The target was a YdaT family toxin protein from Klebsiella.

Target sequence: MDINSVANDLLTYTARHGWKVITTEIAERYVAAAAGELLEPVVDEVSLKRNSTRLYRVFSSIHGQRYRKKAAELVSYVAAALVDLDRQHNGAGDLVATGLRECAEAHTAALMNAPAEVLVREVLEAIESLAAYLPLGGPNVQIVRG

Starting minibinder sequence: MPGLSERELVIRRRMIEDGLASGIRMDDFIREAVANPELRSFGEELIQYAEAMGAEEEDEEGDPEEDFRAKLLTELLRVRRALREARRRR

Modelled complex:
């Protein structure tokens, strides 16, 4: 595992998304796996801030000797959190990319005066692609084909 | 390096390389960065770093200037990576 690559990915992630979610994920893994003292359970804003500041210190100065050992102890938990969060972000991004394509195809079919069967299919596919954004267990959306 | 142009990355790289080569102290480096409009965002990031490193007394064995040089090296490697990625897309 390349500690330098993980540190770069962490700092890039937090510049884009902030510290709250990833700090929570890292601390949860660290606490569950070990009785170590570098991170504490996230139970409020104070514990979150202490954890995120500690992670920032450790991974911002990784090429110095003071934090190298602490980084090595934390790096696997940081990497695991990044993989999970990247998977979550990519899943949402894939849905939006699909929705954009299907909506563009429906617009194109309408502009080109496609046969009615083609237009109905493209519009329903666009509606279904947008409905995929809805959370599981949310409103039940049903599309009736006439 | 979200939101930084290739020009901004080159300017950051140059300042970091010069600072590391000259052995510039943290306060002087930050002062220069904040004074330069093209580096002001970098200077603001380093002020936040300095505040984070000074906010808690957890380990007094370290040398703050050595920590700063390690921070600069970390940023240099990140800038170099971002430049390689930007130039690969050209």
């Amino acid at each position: 595992m390349d500690i330098n690559s993980v540190a770069n990915d962490l700092l890039t992630y937090t510049a884009r998304h902030g510290w709250k979610v990833i700090t929570t994920e890292i601390a949860e893994r660290y606490v569950a796996a070990a009785a170590g003292e570098l991170l504490e359970p996230v139970v409020d804003e104070v514990s979150l801030k202490r954890n995120s500041t500690r992670l920032y210190r450790v991974f911002s100065s990784i090429h110095g000797q003071r934090y190298r050992k602490k980084a090595a102890e934390l790096v696997s938990y940081v990497a695991a959190a990044l993989v999970d969060l990247d998977r979550q972000h990519n899943g949402a991004g894939d849905l939006v990319a699909t929705g954009l394509r299907e909506c563009a195809e429906a617009h194109t079919a309408a502009l080109m005066n496609a046969p009615a069967e083609v237009l109905v299919r493209e519009v329903l596919e666009a509606i279904e692609s947008l409905a995929a954004y809805l959370p599981l267990g949310g409103p039940n959306v049903q599309i009736v084909r006439g | 390096m979200p939101g930084l142009s290739e020009r901004e990355l080159v300017i950051r790289r140059r300042m970091i390389e010069d600072g590391l080569a000259s052995g510039i102290r943290m306060d002087d480096f930050i002062r220069e960065a904040v004074a330069n409009p093209e580096l002001r965002s970098f200077g603001e990031e380093l002020i936040q770093y300095a505040e984070a490193m000074g906010a808690e007394e957890e380990d007094e064995e370290g040398d703050p200037e050595e920590d700063f040089r390690a921070k600069l090296l970390t940023e240099l490697l990140r800038v170099r990576r971002a430049l390689r990625e930007a130039r690969r897309r050209r």

All structures and binding effects were computed predictions, not measurements.

The first design changed alanine 52 to glycine and aspartate 59 to threonine, and was predicted to bind worse than the starting sequence, which remained the baseline. In the binder's third helix, Ala52 had rested against target Tyr56 and hydrogen-bonded through its backbone to target Arg57, while loop residue Asp59 had grazed target Arg66. The variant could not be placed reliably on the target. A lost methyl group, a looser helix or a lost negative charge could each have contributed.

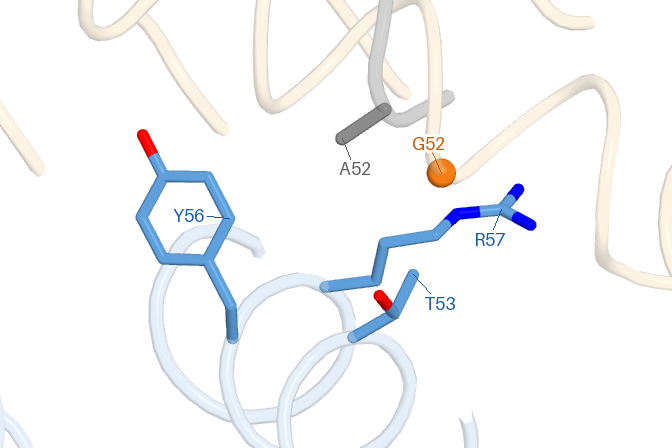
Alanine 52 to glycine near target Thr53, Tyr56 and Arg57, with the old side chain in gray, the new in orange and target residues in blue. These views use one predicted model apiece and draw its polar contacts as dashes; the description keeps to bonds found in a majority of the models.

Leucine 73 to histidine, in the fourth helix, was predicted to be tolerated, with essentially unchanged binding. Leu73 had made only marginal contact with target His63, so there may have been little to lose. The position of the new histidine was uncertain, and the substitution was not kept.

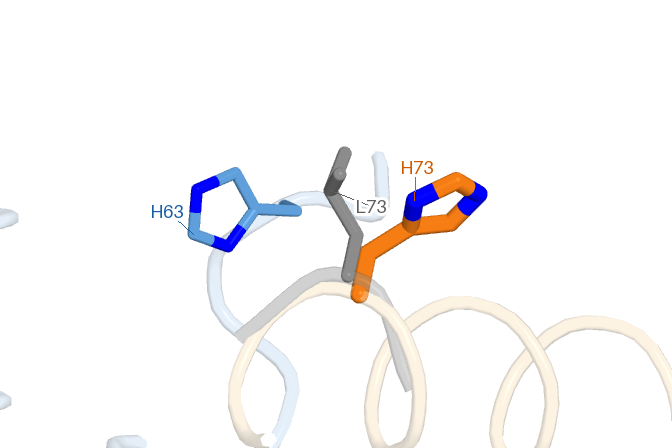
Leucine 73 to histidine beside target His63.

With glutamate 45 changed to leucine, predicted affinity decreased. Glu45, in the third helix, had only brushed target Tyr56. So slight a contact did not explain the result, and the variant gave no dependable model of the complex.

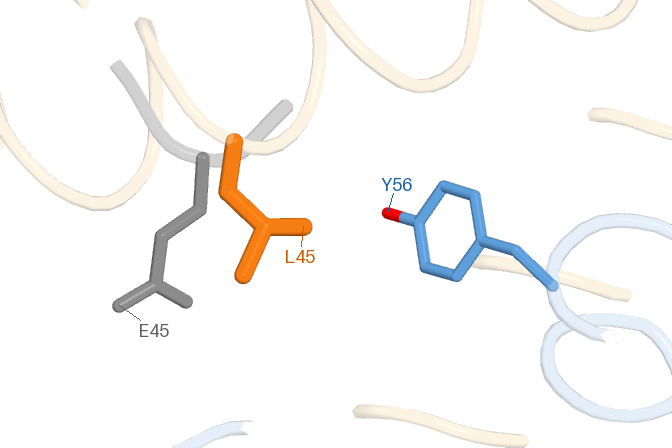
Glutamate 45 to leucine beside target Tyr56.

A design combining leucine 77 to aspartate and arginine 81 to alanine, both in the fourth helix, had a neutral predicted effect. Leu77 had packed against target His63, whereas Asp77 formed a hydrogen bond with it. Ala81 gave up the light contacts of Arg81 with target Asn8 and Ser5. Both substitutions might have been inconsequential, or their effects might have cancelled. The baseline was unchanged.

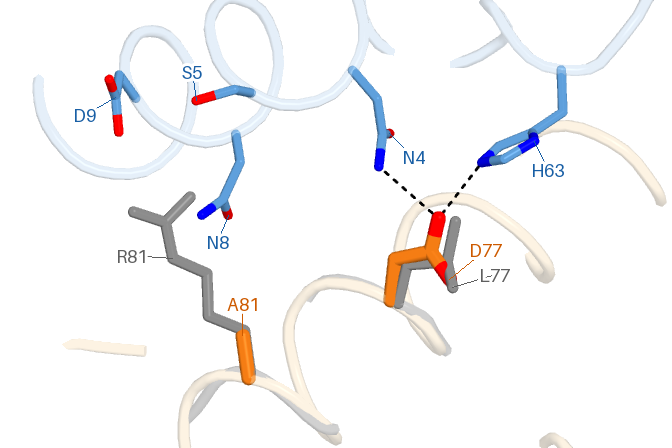
Leucine 77 to aspartate and arginine 81 to alanine, with target Asn4, Ser5, Asn8, Asp9 and His63.

Alanine 55 to tryptophan, together with glutamate 56 to tryptophan, was predicted to be damaging. Both original residues lay where the third helix gave way to a loop, just within reach of target Arg57. No reliable complex emerged, but two bulky rings may have crowded this site, and the removal of an acid near an arginine may also have mattered.

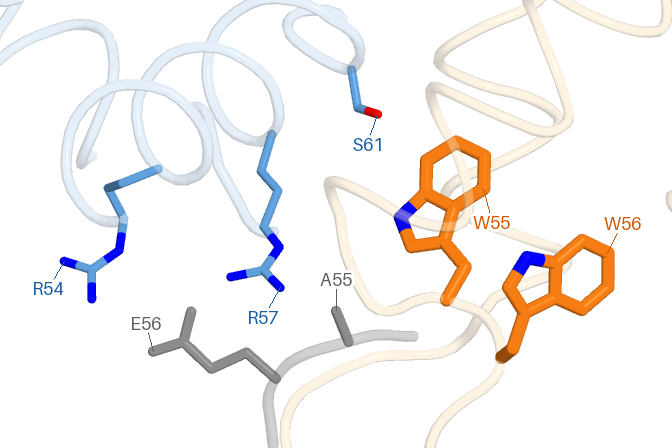
Alanine 55 to tryptophan and glutamate 56 to tryptophan, overlaid on the earlier design's pose near target Arg54, Arg57 and Ser61.

The design carrying alanine 70 to glutamine was expected to be a weaker binder. From the fourth helix, Ala70 had sat against target Ser61. A site that suited a methyl group may have lacked room for glutamine, although the variant's placement was too uncertain to confirm this.

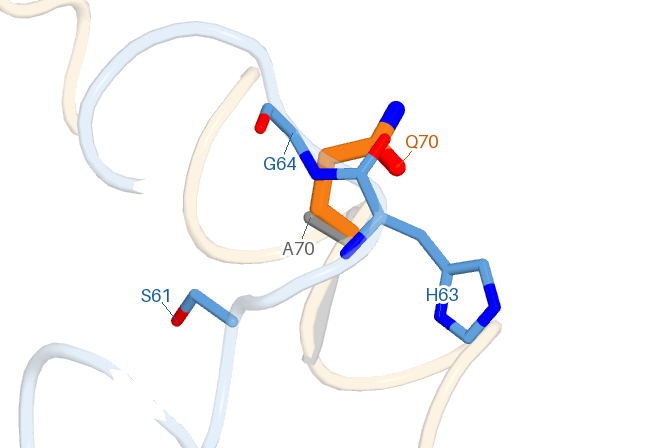
Alanine 70 to glutamine, overlaid on the earlier design's pose near target Ser61, His63 and Gly64.

Changing arginine 78 to valine and arginine 81 to glutamine had a negative predicted effect. Arg78, in the fourth helix, had hydrogen-bonded to target Asn8 and Thr12 and packed against target Asn8 and Leu11, whereas Arg81 had been peripheral. Valine has neither the reach nor the side-chain donors of arginine, making it a plausible cause. However, the substitutions were not tested separately, and the new contacts could not be established.

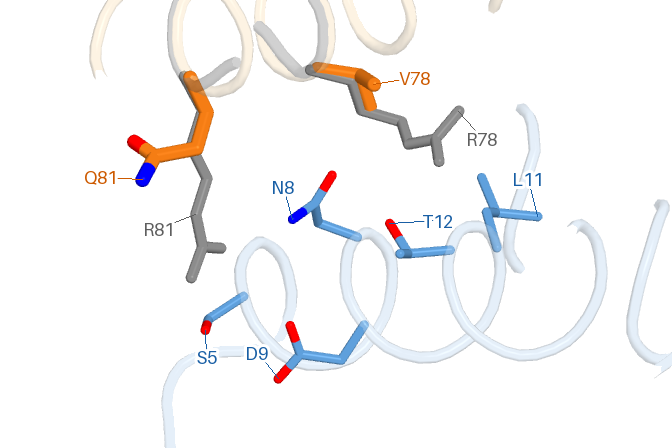
Arginine 78 to valine and arginine 81 to glutamine, overlaid on the earlier design's pose near target Ser5, Asn8, Leu11 and Thr12.

Methionine 53 to glutamate lowered predicted affinity. Met53, in the third helix, had lain against target Arg57 and Tyr67, and the variant had no well-defined binding mode. Although glutamate could in principle pair with arginine, the result suggested that flexible, nonpolar packing was worth more here than a complementary charge.

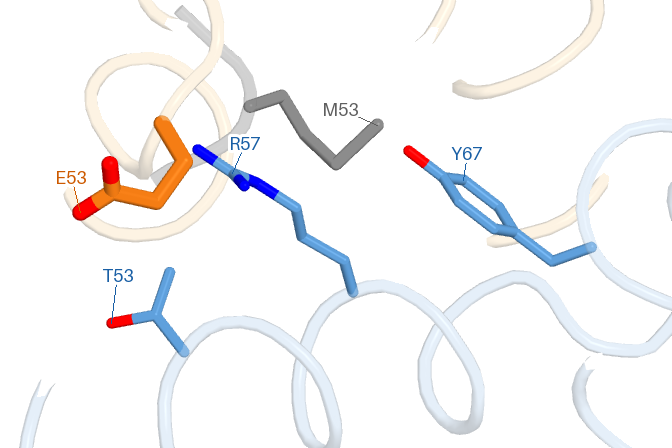
Methionine 53 to glutamate, overlaid on the earlier design's pose near target Thr53, Arg57 and Tyr67.

Leucine 77 to aspartate, made alone, was predicted to be advantageous, and this design became the baseline. The packing of Leu77 against target His63 gave way to glancing contacts with target Asn4 and His63, which did not by themselves explain the gain. A small polar residue may have suited these polar surroundings better. Since the earlier pairing with arginine 81 to alanine had been neutral, Arg81 appeared worth retaining.

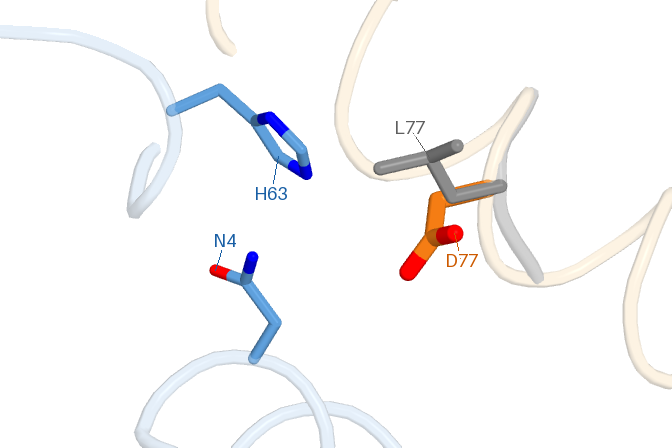
Leucine 77 to aspartate near target Asn4 and His63.

On this background, proline 2 to lysine with glutamate 56 to tryptophan was predicted to be severely damaging. In the baseline, Pro2 in the binder's N-terminal loop had packed against target Thr12 and Ala15, and Glu56 against target Arg57. The variant could not be positioned with confidence. Tryptophan at position 56 had now appeared in two unfavorable designs, but never alone, and trading the compact proline for a long, charged lysine could equally have been responsible.

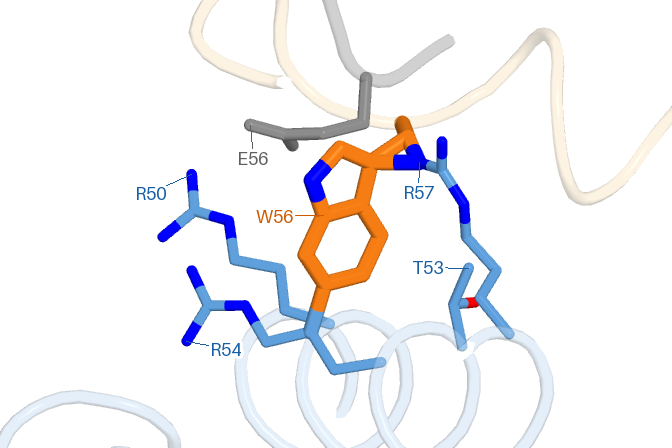
Glutamate 56 to tryptophan near target Arg50, Thr53, Arg54 and Arg57.

Predicted affinity decreased sharply when tyrosine 49 was changed to aspartate. Tyr49, in the third helix, had packed against target Tyr56 and Ser60 and hydrogen-bonded to target Ser61. No trustworthy model of the new interface was obtained, but a short, charged side chain probably could not replace the broad surface of the aromatic ring.

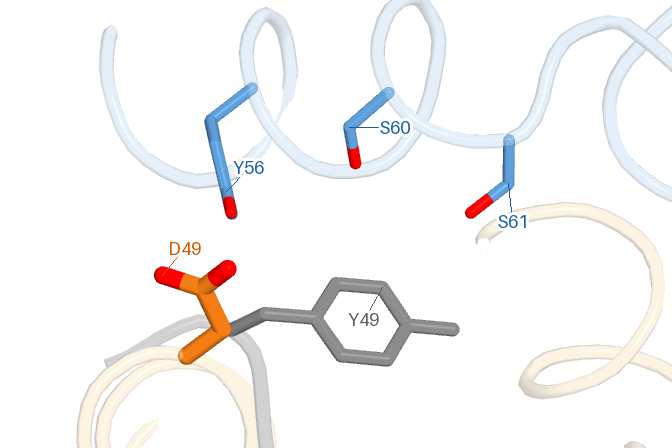
Tyrosine 49 to aspartate near target Tyr56, Ser60 and Ser61.

The design with aspartate 67 to tyrosine was predicted to bind worse. Asp67, in the fourth helix, had formed a salt bridge with target Arg66. Where the tyrosine would sit was unclear, but an uncharged ring could not preserve that ion pair, which likely accounted for the decrease.

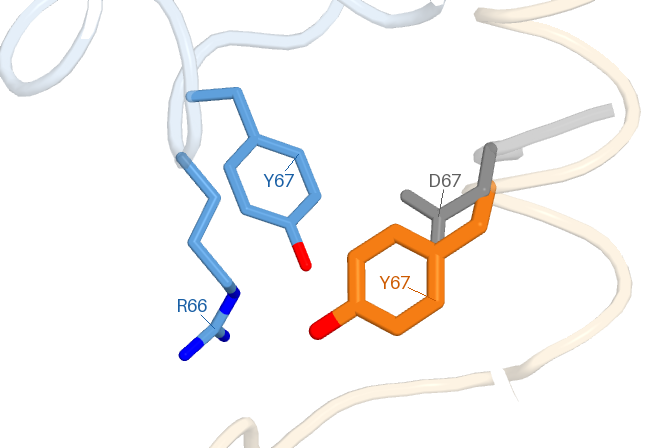
Aspartate 67 to tyrosine near target Arg66 and Tyr67.

For two charge reversals in the binder's loop, glutamate 56 to arginine and glutamate 60 to arginine, the predicted effect was negative. Glu56 had leaned on target Arg57, but Arg56 found no stable partner, while position 60 kept only its faint contact with target Arg66. The hydrogen bond between binder Tyr49 and target Ser61 also disappeared. Repulsion from this basic stretch of the target was a reasonable explanation.

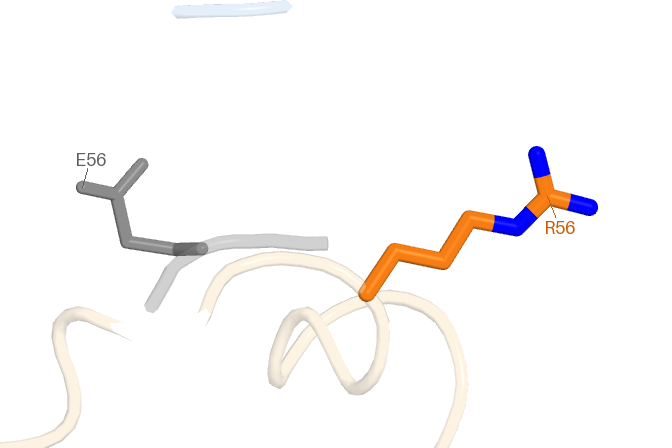
Glutamate 56 to arginine, with the old binder overlaid on the new pose and no target residue close enough to be drawn.

Arginine 78 to asparagine gave a design expected to be a much weaker binder. Arg78 had still been hydrogen-bonded to target Asn8 and Thr12 and packed against target Asn8 and Leu11, and the variant yielded no convincing complex. Asparagine can form hydrogen bonds but is much shorter and uncharged. Consistent with the valine-containing design, this position seemed to need the length or the charged tip of arginine.

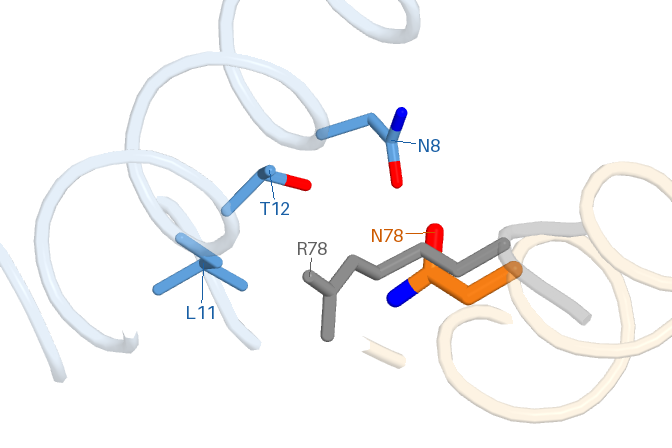
Arginine 78 to asparagine near target Asn8, Leu11 and Thr12.

Lysine 71 to tyrosine, in the fourth helix, greatly increased predicted affinity and joined Asp77 in the baseline. Tyr71 packed against target Ser60, as the lysine had. Elsewhere, binder Thr74 gained a hydrogen bond to the backbone of target His63, while binder Tyr49 lost its contact with target Ser60 and its hydrogen bond to target Ser61. The ring may have offered a firmer packing surface, and removing a positive charge near a basic region of the target may have helped as well.

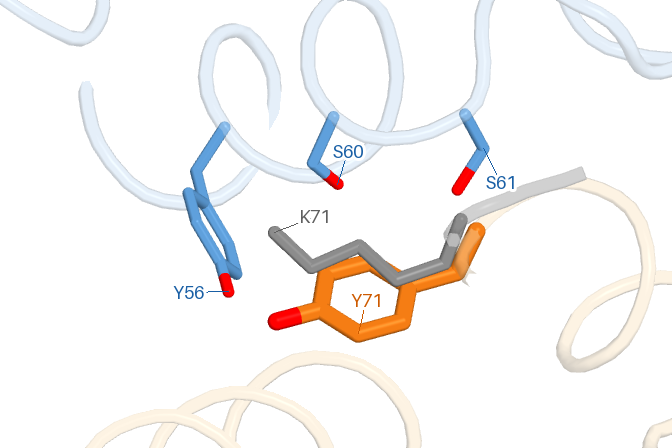
Lysine 71 to tyrosine near target Tyr56, Ser60 and Ser61.

Methionine 53 to glutamate, retested on the Tyr71 baseline, was again predicted to be damaging. Where Met53 had packed against target Arg57 and Tyr67, Glu53 only skimmed the arginine. New contacts appeared between binder Gln48 and target Tyr56 and between binder Ala52 and target Arg57, along with a salt bridge from binder Glu56 to target Arg54. These apparently did not compensate for the lost methionine packing.

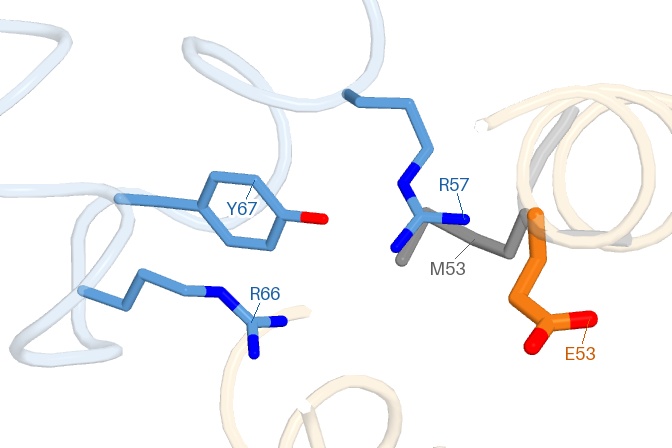
Methionine 53 to glutamate near target Arg57, Arg66 and Tyr67.

A design pairing glycine 54 to glutamine with glutamate 60 to leucine was predicted to bind better, and both substitutions were kept. Position 54, in the third helix, had no persistent target contact before or after, and Leu60 had none to replace the salt bridge between Glu60 and target Lys70. Binder Thr74 gained packing against target Ile62, while binder Ala52 lost its backbone hydrogen bond to target Arg57. These contacts did not clearly explain the improvement. Glutamine may have stabilized the helix relative to glycine, but neither substitution was isolated.

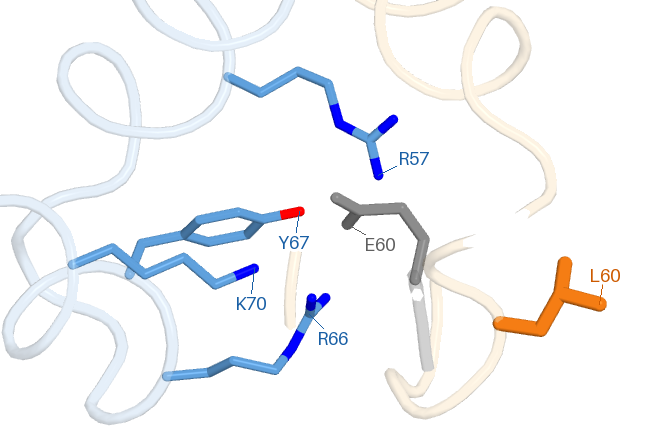
Glutamate 60 to leucine near target Arg57, Arg66, Tyr67 and Lys70.

The best design overall thus combined glycine 54 to glutamine, glutamate 60 to leucine, lysine 71 to tyrosine and leucine 77 to aspartate. It was predicted to bind far better than the starting design, and its interface was modelled with confidence.

Final sequence: MPGLSERELVIRRRMIEDGLASGIRMDDFIREAVANPELRSFGEELIQYAEAMQAEEEDLEGDPEEDFRAYLLTELDRVRRALREARRRR

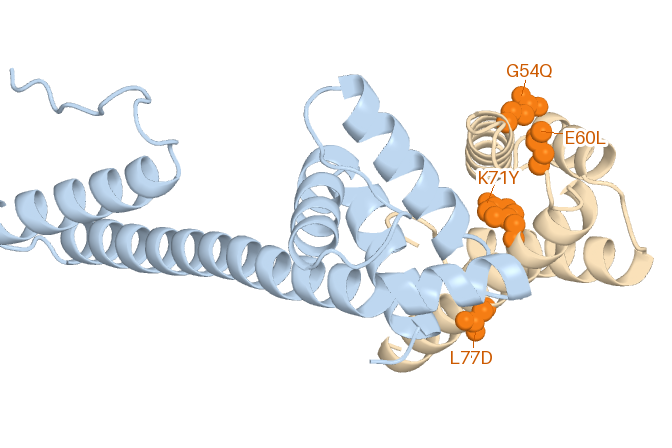
The whole final complex, with the target in pale blue, the binder in pale orange and the side chains that differ from the start as orange spheres.

Taken together, the predictions favored an interface carried by the binder's third and fourth helices and the loop between them. In the fourth helix, they favored a long, hydrogen-bonding arginine at position 78 against target Asn8, Leu11 and Thr12, tyrosine over lysine at 71, a small residue at 70 and aspartate over leucine at 77, preferably with Arg81 retained. Binder Thr74, though never varied, hydrogen-bonded to the backbone of target Ser60, Ile62 and His63. In the third helix, they favored an aromatic ring at 49 against target Tyr56 and a nonpolar methionine at 53 against target Arg57 and Tyr67. Binder Pro2 added packing against target Thr12, Ala15 and Arg16.

The target's basic patch was matched by acids in the final model: binder Glu56 paired with target Arg54, binder Asp59 with target Arg57, Arg66 and Lys70, and binder Asp67 with target Arg66, although the acid at binder position 60 was dispensable. On the binder, the predictions disfavored acids at 49 or 53, a shorter side chain at 78, glutamine at 70, leucine at 45 and tyrosine at 67, as well as combinations that put tryptophan or positive charge at and around position 56.